Designing a minibinder against bacterial arsenate reductase

The target is a bacterial arsenate reductase, an enzyme that converts arsenate to arsenite. The binding site spans a positively charged patch and a neighboring stretch of small residues flanked by glutamates.

Target sequence: MTATIWHNPKCSTSRKVLATLREGGETPEVIDYLRDPPTRSAIMALVTEAGLTLRAALREAGTPYAELGLADPTLSDAQLLDAIEAHPILLNRPFVRTERGTRLCRPAEVVREIMANPPAPEAQPS

Starting binder, 66 residues: GPPRMPDAEDDIFETLPEALEFIRYLIEAAEQAPDKRLVVMLFKEGGTYVVRYAFYTEEELRRILQ

Structure prediction before any mutation:
Amino acid sequence: MTATIWHNPKCSTSRKVLATLREGGETPEVIDYLRDPPTRSAIMALVTEAGLTLRAALREAGTPYAELGLADPTLSDAQLLDAIEAHPILLNRPFVRTERGTRLCRPAEVVREIMANPPAPEAQPS
Amino acid sequence: GPPRMPDAEDDIFETLPEALEFIRYLIEAAEQAPDKRLVVMLFKEGGTYVVRYAFYTEEELRRILQ
């Protein structure tokens, strides 16, 4: 109830973060941001709350980032928001908001910073 | 043993054209990161196509391939 995740169900990191939230006893609101894209103001709120620049919140790999020329440092935030509105895949994922804060959870373990009861980290096979 | 593709991401797709378009974008990102090597696997699992990918430095890739 107190957690929200902007989720991409096709993405392994996004799935891992959602699983971690649920394992920690959360019942997050799940927003499929590719189907229900956030508004410009909602994007800026997430980015600002997470302590990021808008540029740091762009997804390069697997998106039309390069094709759209978004590496150009002279592009304004308004121009970057225009691109995200046209291509929601450009917003990196997953963003998670809780009462403890907002984070872009890449790597997935970052979500632990904003959970009341983070589960124990997964043991690594070796 | 050691992981085959540490820190790799998986994305899944219903159709081959979607997976190939995604790979095209991965290659475009790699062209903008000359200090990194893109490693990508495309495989079919059940009724879906899985793209597993990661960007490594030369040193990281050398360690993985040992």

All structures and binding effects described here are computed, not measured.

At the start, the binder's first strand forms backbone hydrogen bonds with target K10 and S12, while its E9 and D11 form salt bridges with target R106 and R59, respectively. The binder's first helix lies along the target from A61 to E67. Each trial mutates the binder and is compared with the parent sequence, the best design so far, which changes only when a variant outranks it.

Trial 1, D11->Q + Y25->W, ranks worse. Glutamine trades the salt bridge with target R59 for hydrogen bonds to R59 and the K10 backbone, and binder I12 stops packing against K10. Tryptophan covers target G62, T63 and P64 just as tyrosine does. Neither mutation can be blamed alone.

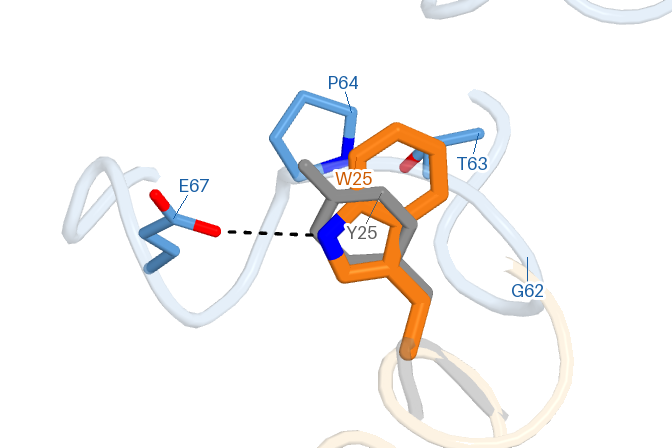
Y25->W near target G62, T63, P64 and E67, with the old side chain gray, the new one orange and target residues blue. Throughout, dashed lines are the polar contacts of just the one model drawn; the text counts only contacts that most of the models share.

Trial 2, Y25->W + Q32->R, ranks about the same as the parent sequence. Both positions keep their packing, tryptophan adds a hydrogen bond to target E67, and arginine adds a salt bridge to target E60. Binder I12 again loses its packing on target K10, which may offset these gains.

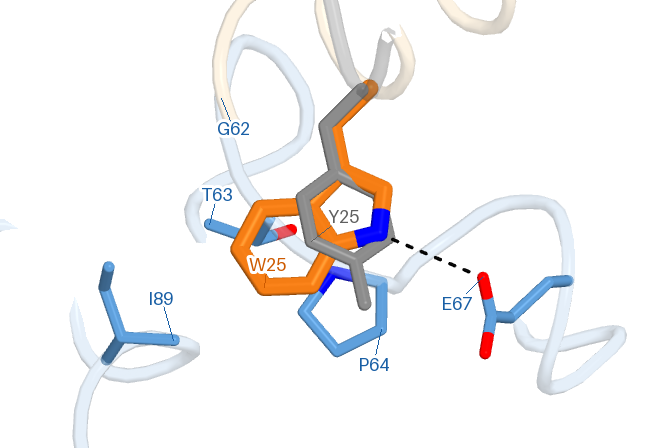
Y25->W beside target G62, T63, P64 and E67.

In trial 3, Y25->R + Q32->R is disfavored by the calculation. Binder R25 pairs with target E67 but gives up T63 and P64, while R32 merely keeps glutamine's contact with target A66. A salt bridge may be poor compensation for the broad face of a ring.

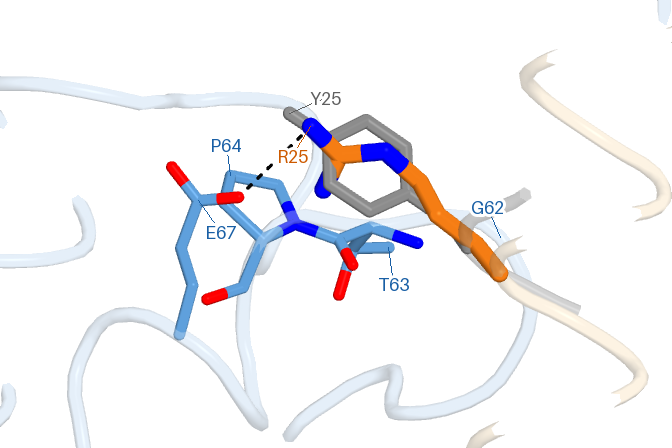
Y25->R with target G62, T63, P64 and E67.

Trial 4, Y25->Q + E28->L, is predicted to be harmful. Leucine removes a negative charge beside target E67 and rests against that residue, which looks chemically sensible. Glutamine, however, does not reach target P64, perhaps the larger effect.

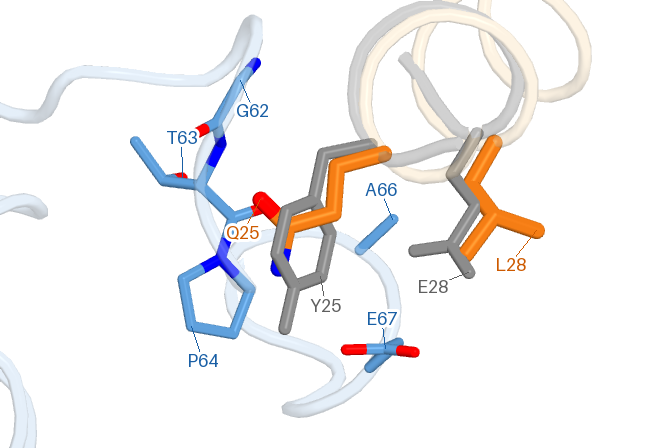
Y25->Q + E28->L near target P64, A66 and E67.

For trial 5, D10->Q + L26->N, the predicted effect is negative. Glutamine keeps the backbone pairing with target S12 and adds packing there. Asparagine exchanges leucine's nonpolar contact with target A61 for a hydrogen bond to the G62 backbone. Binder E9 also loses hydrogen bonds to target S12 and T13, so the cost could arise in either region.

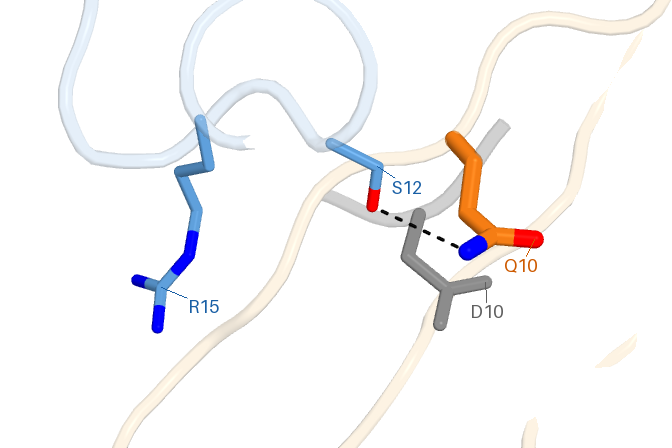
D10->Q beside target S12 and R15.

Trial 6, I12->Q + Y25->I, ranks far worse. In the parent sequence, I12 lies against target K10 and Y25 covers target G62 through P64. The variant cannot be placed reliably on the target, leaving no new contacts to interpret.

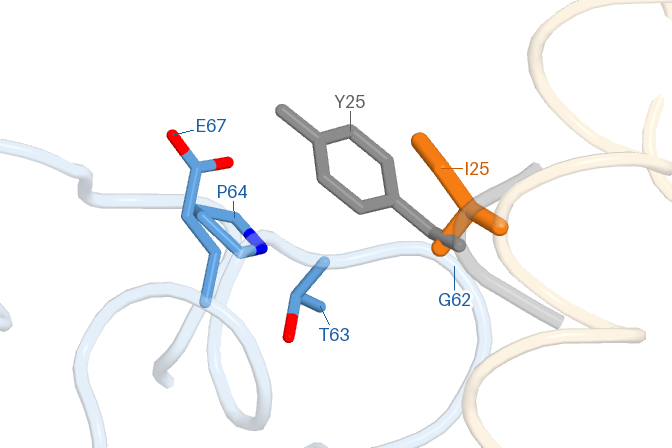
Y25->I with target G62, T63, P64 and E67.

Trial 7, D11->Q + I12->E, ranks far better. Glutamine replaces the salt bridge to target R59 with a hydrogen bond, bonds to the target's K10 backbone and nestles against K10 and C11. Glutamate preserves isoleucine's contacts with target K10 and adds a salt bridge to target R15.

The strand's negative charge thus shifts by one position, plausibly a better match for this basic patch. Since D11->Q also appears in trial 1, it is tempting to credit I12->E, but neither is tested alone. Both enter the parent sequence.

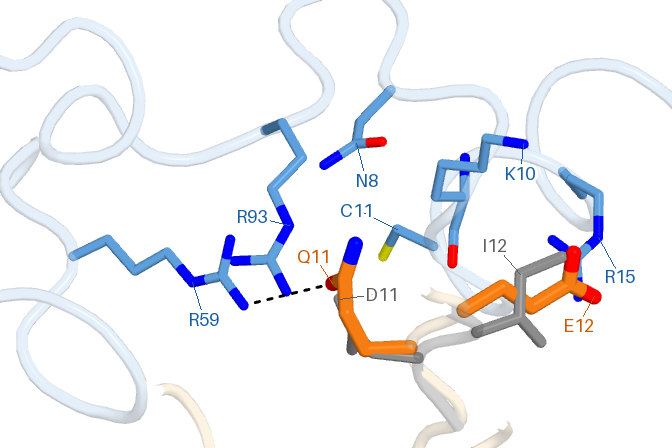
D11->Q + I12->E among target K10, C11, R15 and R59.

Trial 8, E9->Q + E12->H, is strongly disfavored by the calculation. It removes the charges that pair binder E9 with target R93 and R106, and binder E12 with target R15. No trustworthy pose emerges, but the result suggests that this arginine-rich surface needs at least one of those acids.

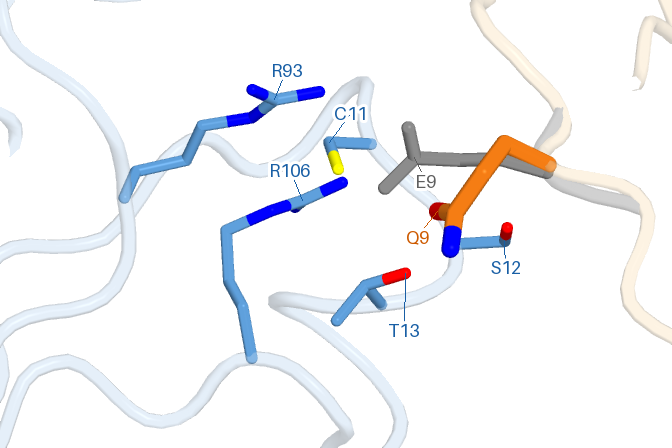
E9->Q, laid onto the parent sequence's pose, near target T13, R93 and R106.

In trial 9, R24->G + Y25->L is expected to give a weaker binder. Glycine loses the salt bridge to target E67 and, being flexible, generally destabilizes helices. Leucine still touches target G62 and T63 but lacks tyrosine's contacts with P64 and E67.

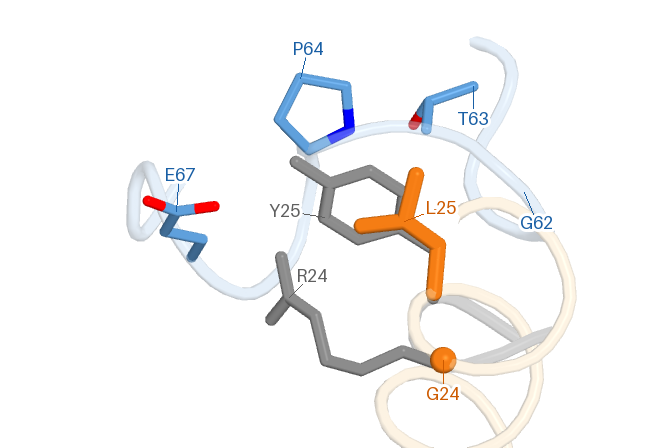
R24->G + Y25->L beside target G62, T63, P64 and E67.

Trial 10, E28->L + Q32->R, is favored by the calculation. Leucine replaces a like-charge encounter with target E67 by packing against it. Binder Q32 has no steady contact in the parent sequence, whereas arginine lies along target E60 and forms a salt bridge. Both mutations plausibly suit this acidic edge, and their earlier pairing with changes at binder Y25 may have hidden a benefit. Both are carried forward.

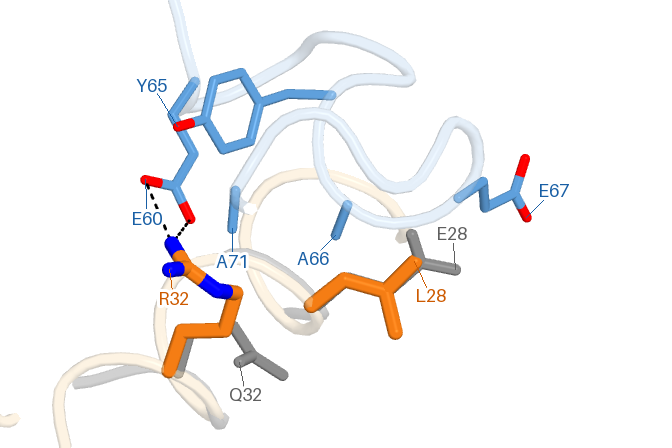
E28->L + Q32->R near target E60, A66 and E67.

Trial 11, Q11->R + Y25->F, has a large negative predicted effect. The binder's placement is uncertain, so any explanation is tentative. Arginine would bring positive charge to where glutamine bonds with target K10 and R59, both positive themselves. Phenylalanine keeps the ring that covers target G62 through P64 but lacks the hydroxyl.

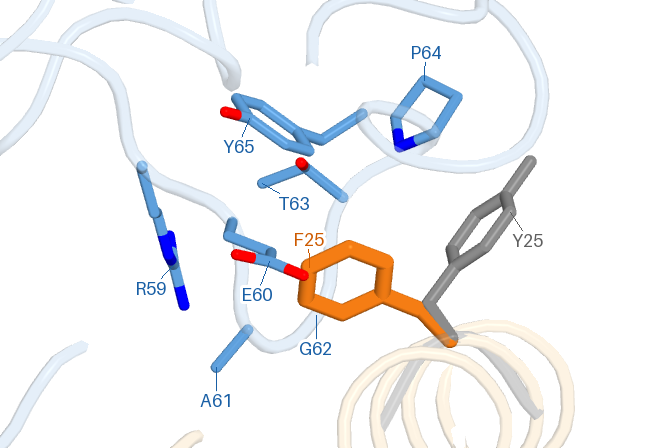
Y25->F, laid onto the parent sequence's pose, with target R59 through Y65.

Trial 12, Q11->Y + Y25->L, ranks far worse. Tyrosine hydrogen-bonds to target N8 and R59 but loses glutamine's bond to the K10 backbone, and binder E12 no longer packs against K10. Leucine gives up target P64 and E67. Both strand and helix may fit less well.

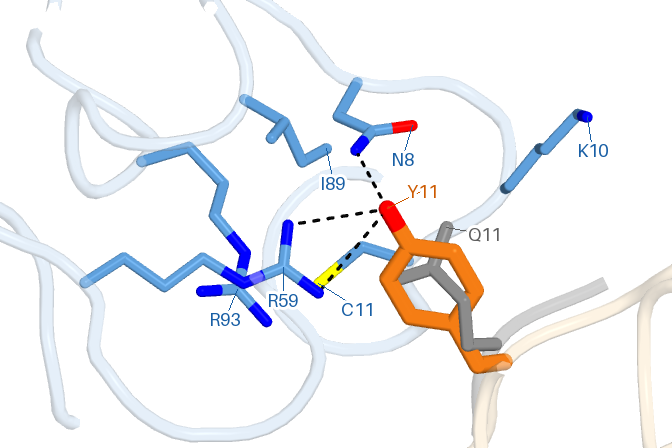
Q11->Y among target N8, K10, C11 and R59.

The calculation disfavors trial 13, R24->Q + R32->D. The salt bridges to target E67 and E60 both disappear, aspartate puts a like charge near E60, and binder L28 loses its contact with E67. This fits a preference for positive partners along this edge.

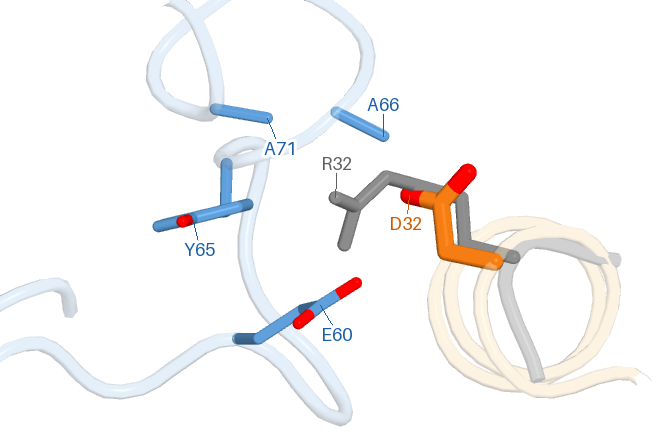
R32->D near target E60, Y65, A66 and A71.

Trial 14, F22->Y + Y25->K, is predicted to be harmful. Binder Y22 keeps the contact with target G62 and gains a hydrogen bond to target R59, while binder Q11 switches from R59 to target R93. Lysine misses target P64 and E67, and binder F55 leaves target A61. The lost packing may outweigh the new polar contacts.

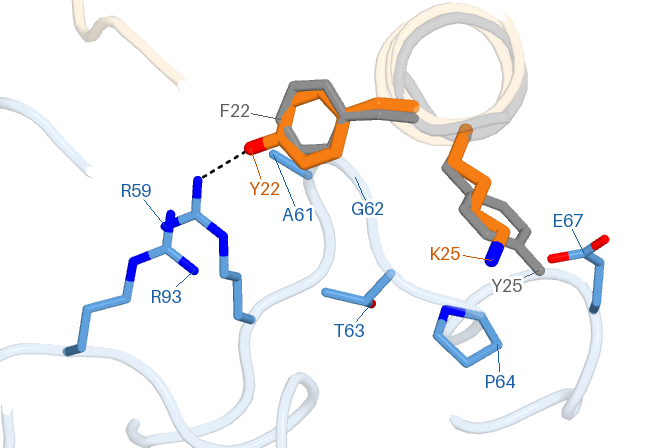
F22->Y + Y25->K with target R59, G62, P64 and E67.

Trial 15, Q11->Y + E14->Q, is expected to give a much weaker binder. Tyrosine again forfeits the bond to the target's K10 backbone, binder E12 loses its packing there, and Q14 drops glutamate's salt bridge to the same lysine. Together with trial 12, this suggests that a bulky ring suits binder position 11 poorly, although it is never tested alone.

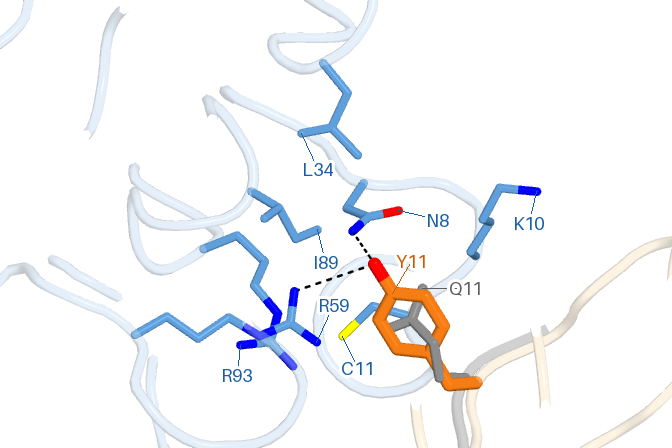
Q11->Y beside target N8, K10, C11, R59 and R93.

In trial 16, L26->T + R32->Y ranks worse. Threonine, like asparagine earlier, swaps packing on target A61 for a hydrogen bond to the G62 backbone. Tyrosine touches target A66 instead of pairing with E60. Either exchange could account for the decline.

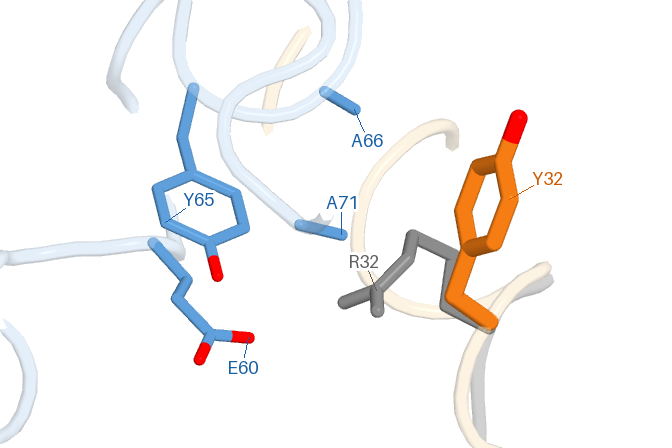
R32->Y near target E60, Y65, A66 and A71.

For trial 17, D10->E + Y25->R, the predicted effect is negative. Glutamate keeps the same bonds to target S12, and arginine retains target G62, T63 and P64 while pairing with E67. These contacts do not explain the result. Indirect changes may matter: binder E21 now sits near the like-charged target E67, and binder E9 loses contact with target C11.

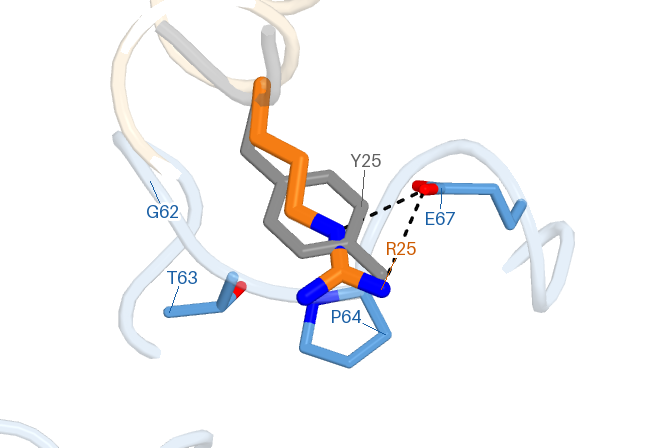
Y25->R beside target G62, T63, P64 and E67.

Trial 18, L28->N + Y53->E, ranks worse. Asparagine only grazes target A66 and E67, losing leucine's packing. Glutamate turns a marginal contact with target R59 into a salt bridge, but binder Q11 loses its bonds to target R59 and the K10 backbone, and binder E9 exchanges target R93 for R59. The added charge appears to disturb an existing network.

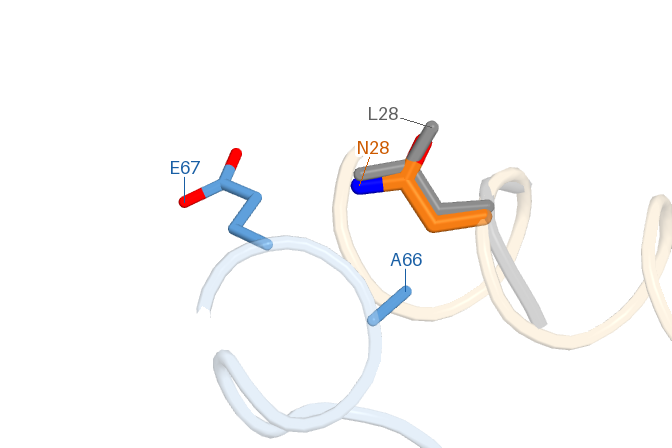
L28->N next to target A66 and E67.

The best design overall comes from trial 10 and carries D11->Q + I12->E + E28->L + Q32->R. It ranks far better than the start, and its interface is predicted with confidence.

Final sequence: GPPRMPDAEDQEFETLPEALEFIRYLILAAERAPDKRLVVMLFKEGGTYVVRYAFYTEEELRRILQ

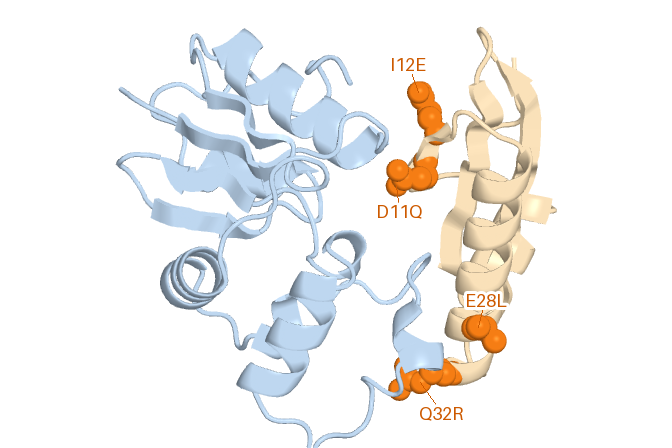
The final complex, with the target pale blue, the binder pale orange and side chains that differ from the start as orange spheres.

Because the mutations come in pairs, preferences at single positions remain inferences. On the binder's first strand, the predictions favor backbone pairing with target K10 and S12, supported by well-placed acids: E9 for target R93 and R106, E12 for target R15, and nearby E14 for target K10. Alongside E12, position 11 does best as a glutamine bonding to the target's K10 backbone and R59. Variants with tyrosine or arginine there are strongly disfavored.

On the binder's helix, the predictions favor Y25 spread over target G62 through P64, F22 against target G62, and L26, joined by F55 from the third strand, against target A61. At the acidic edge, they favor binder R24 and R32 opposite target E67 and E60, with nonpolar L28 between them. They argue against nonaromatic residues at binder position 25, acids facing the target's glutamates, and new polar contacts gained at the expense of existing packing or hydrogen bonds.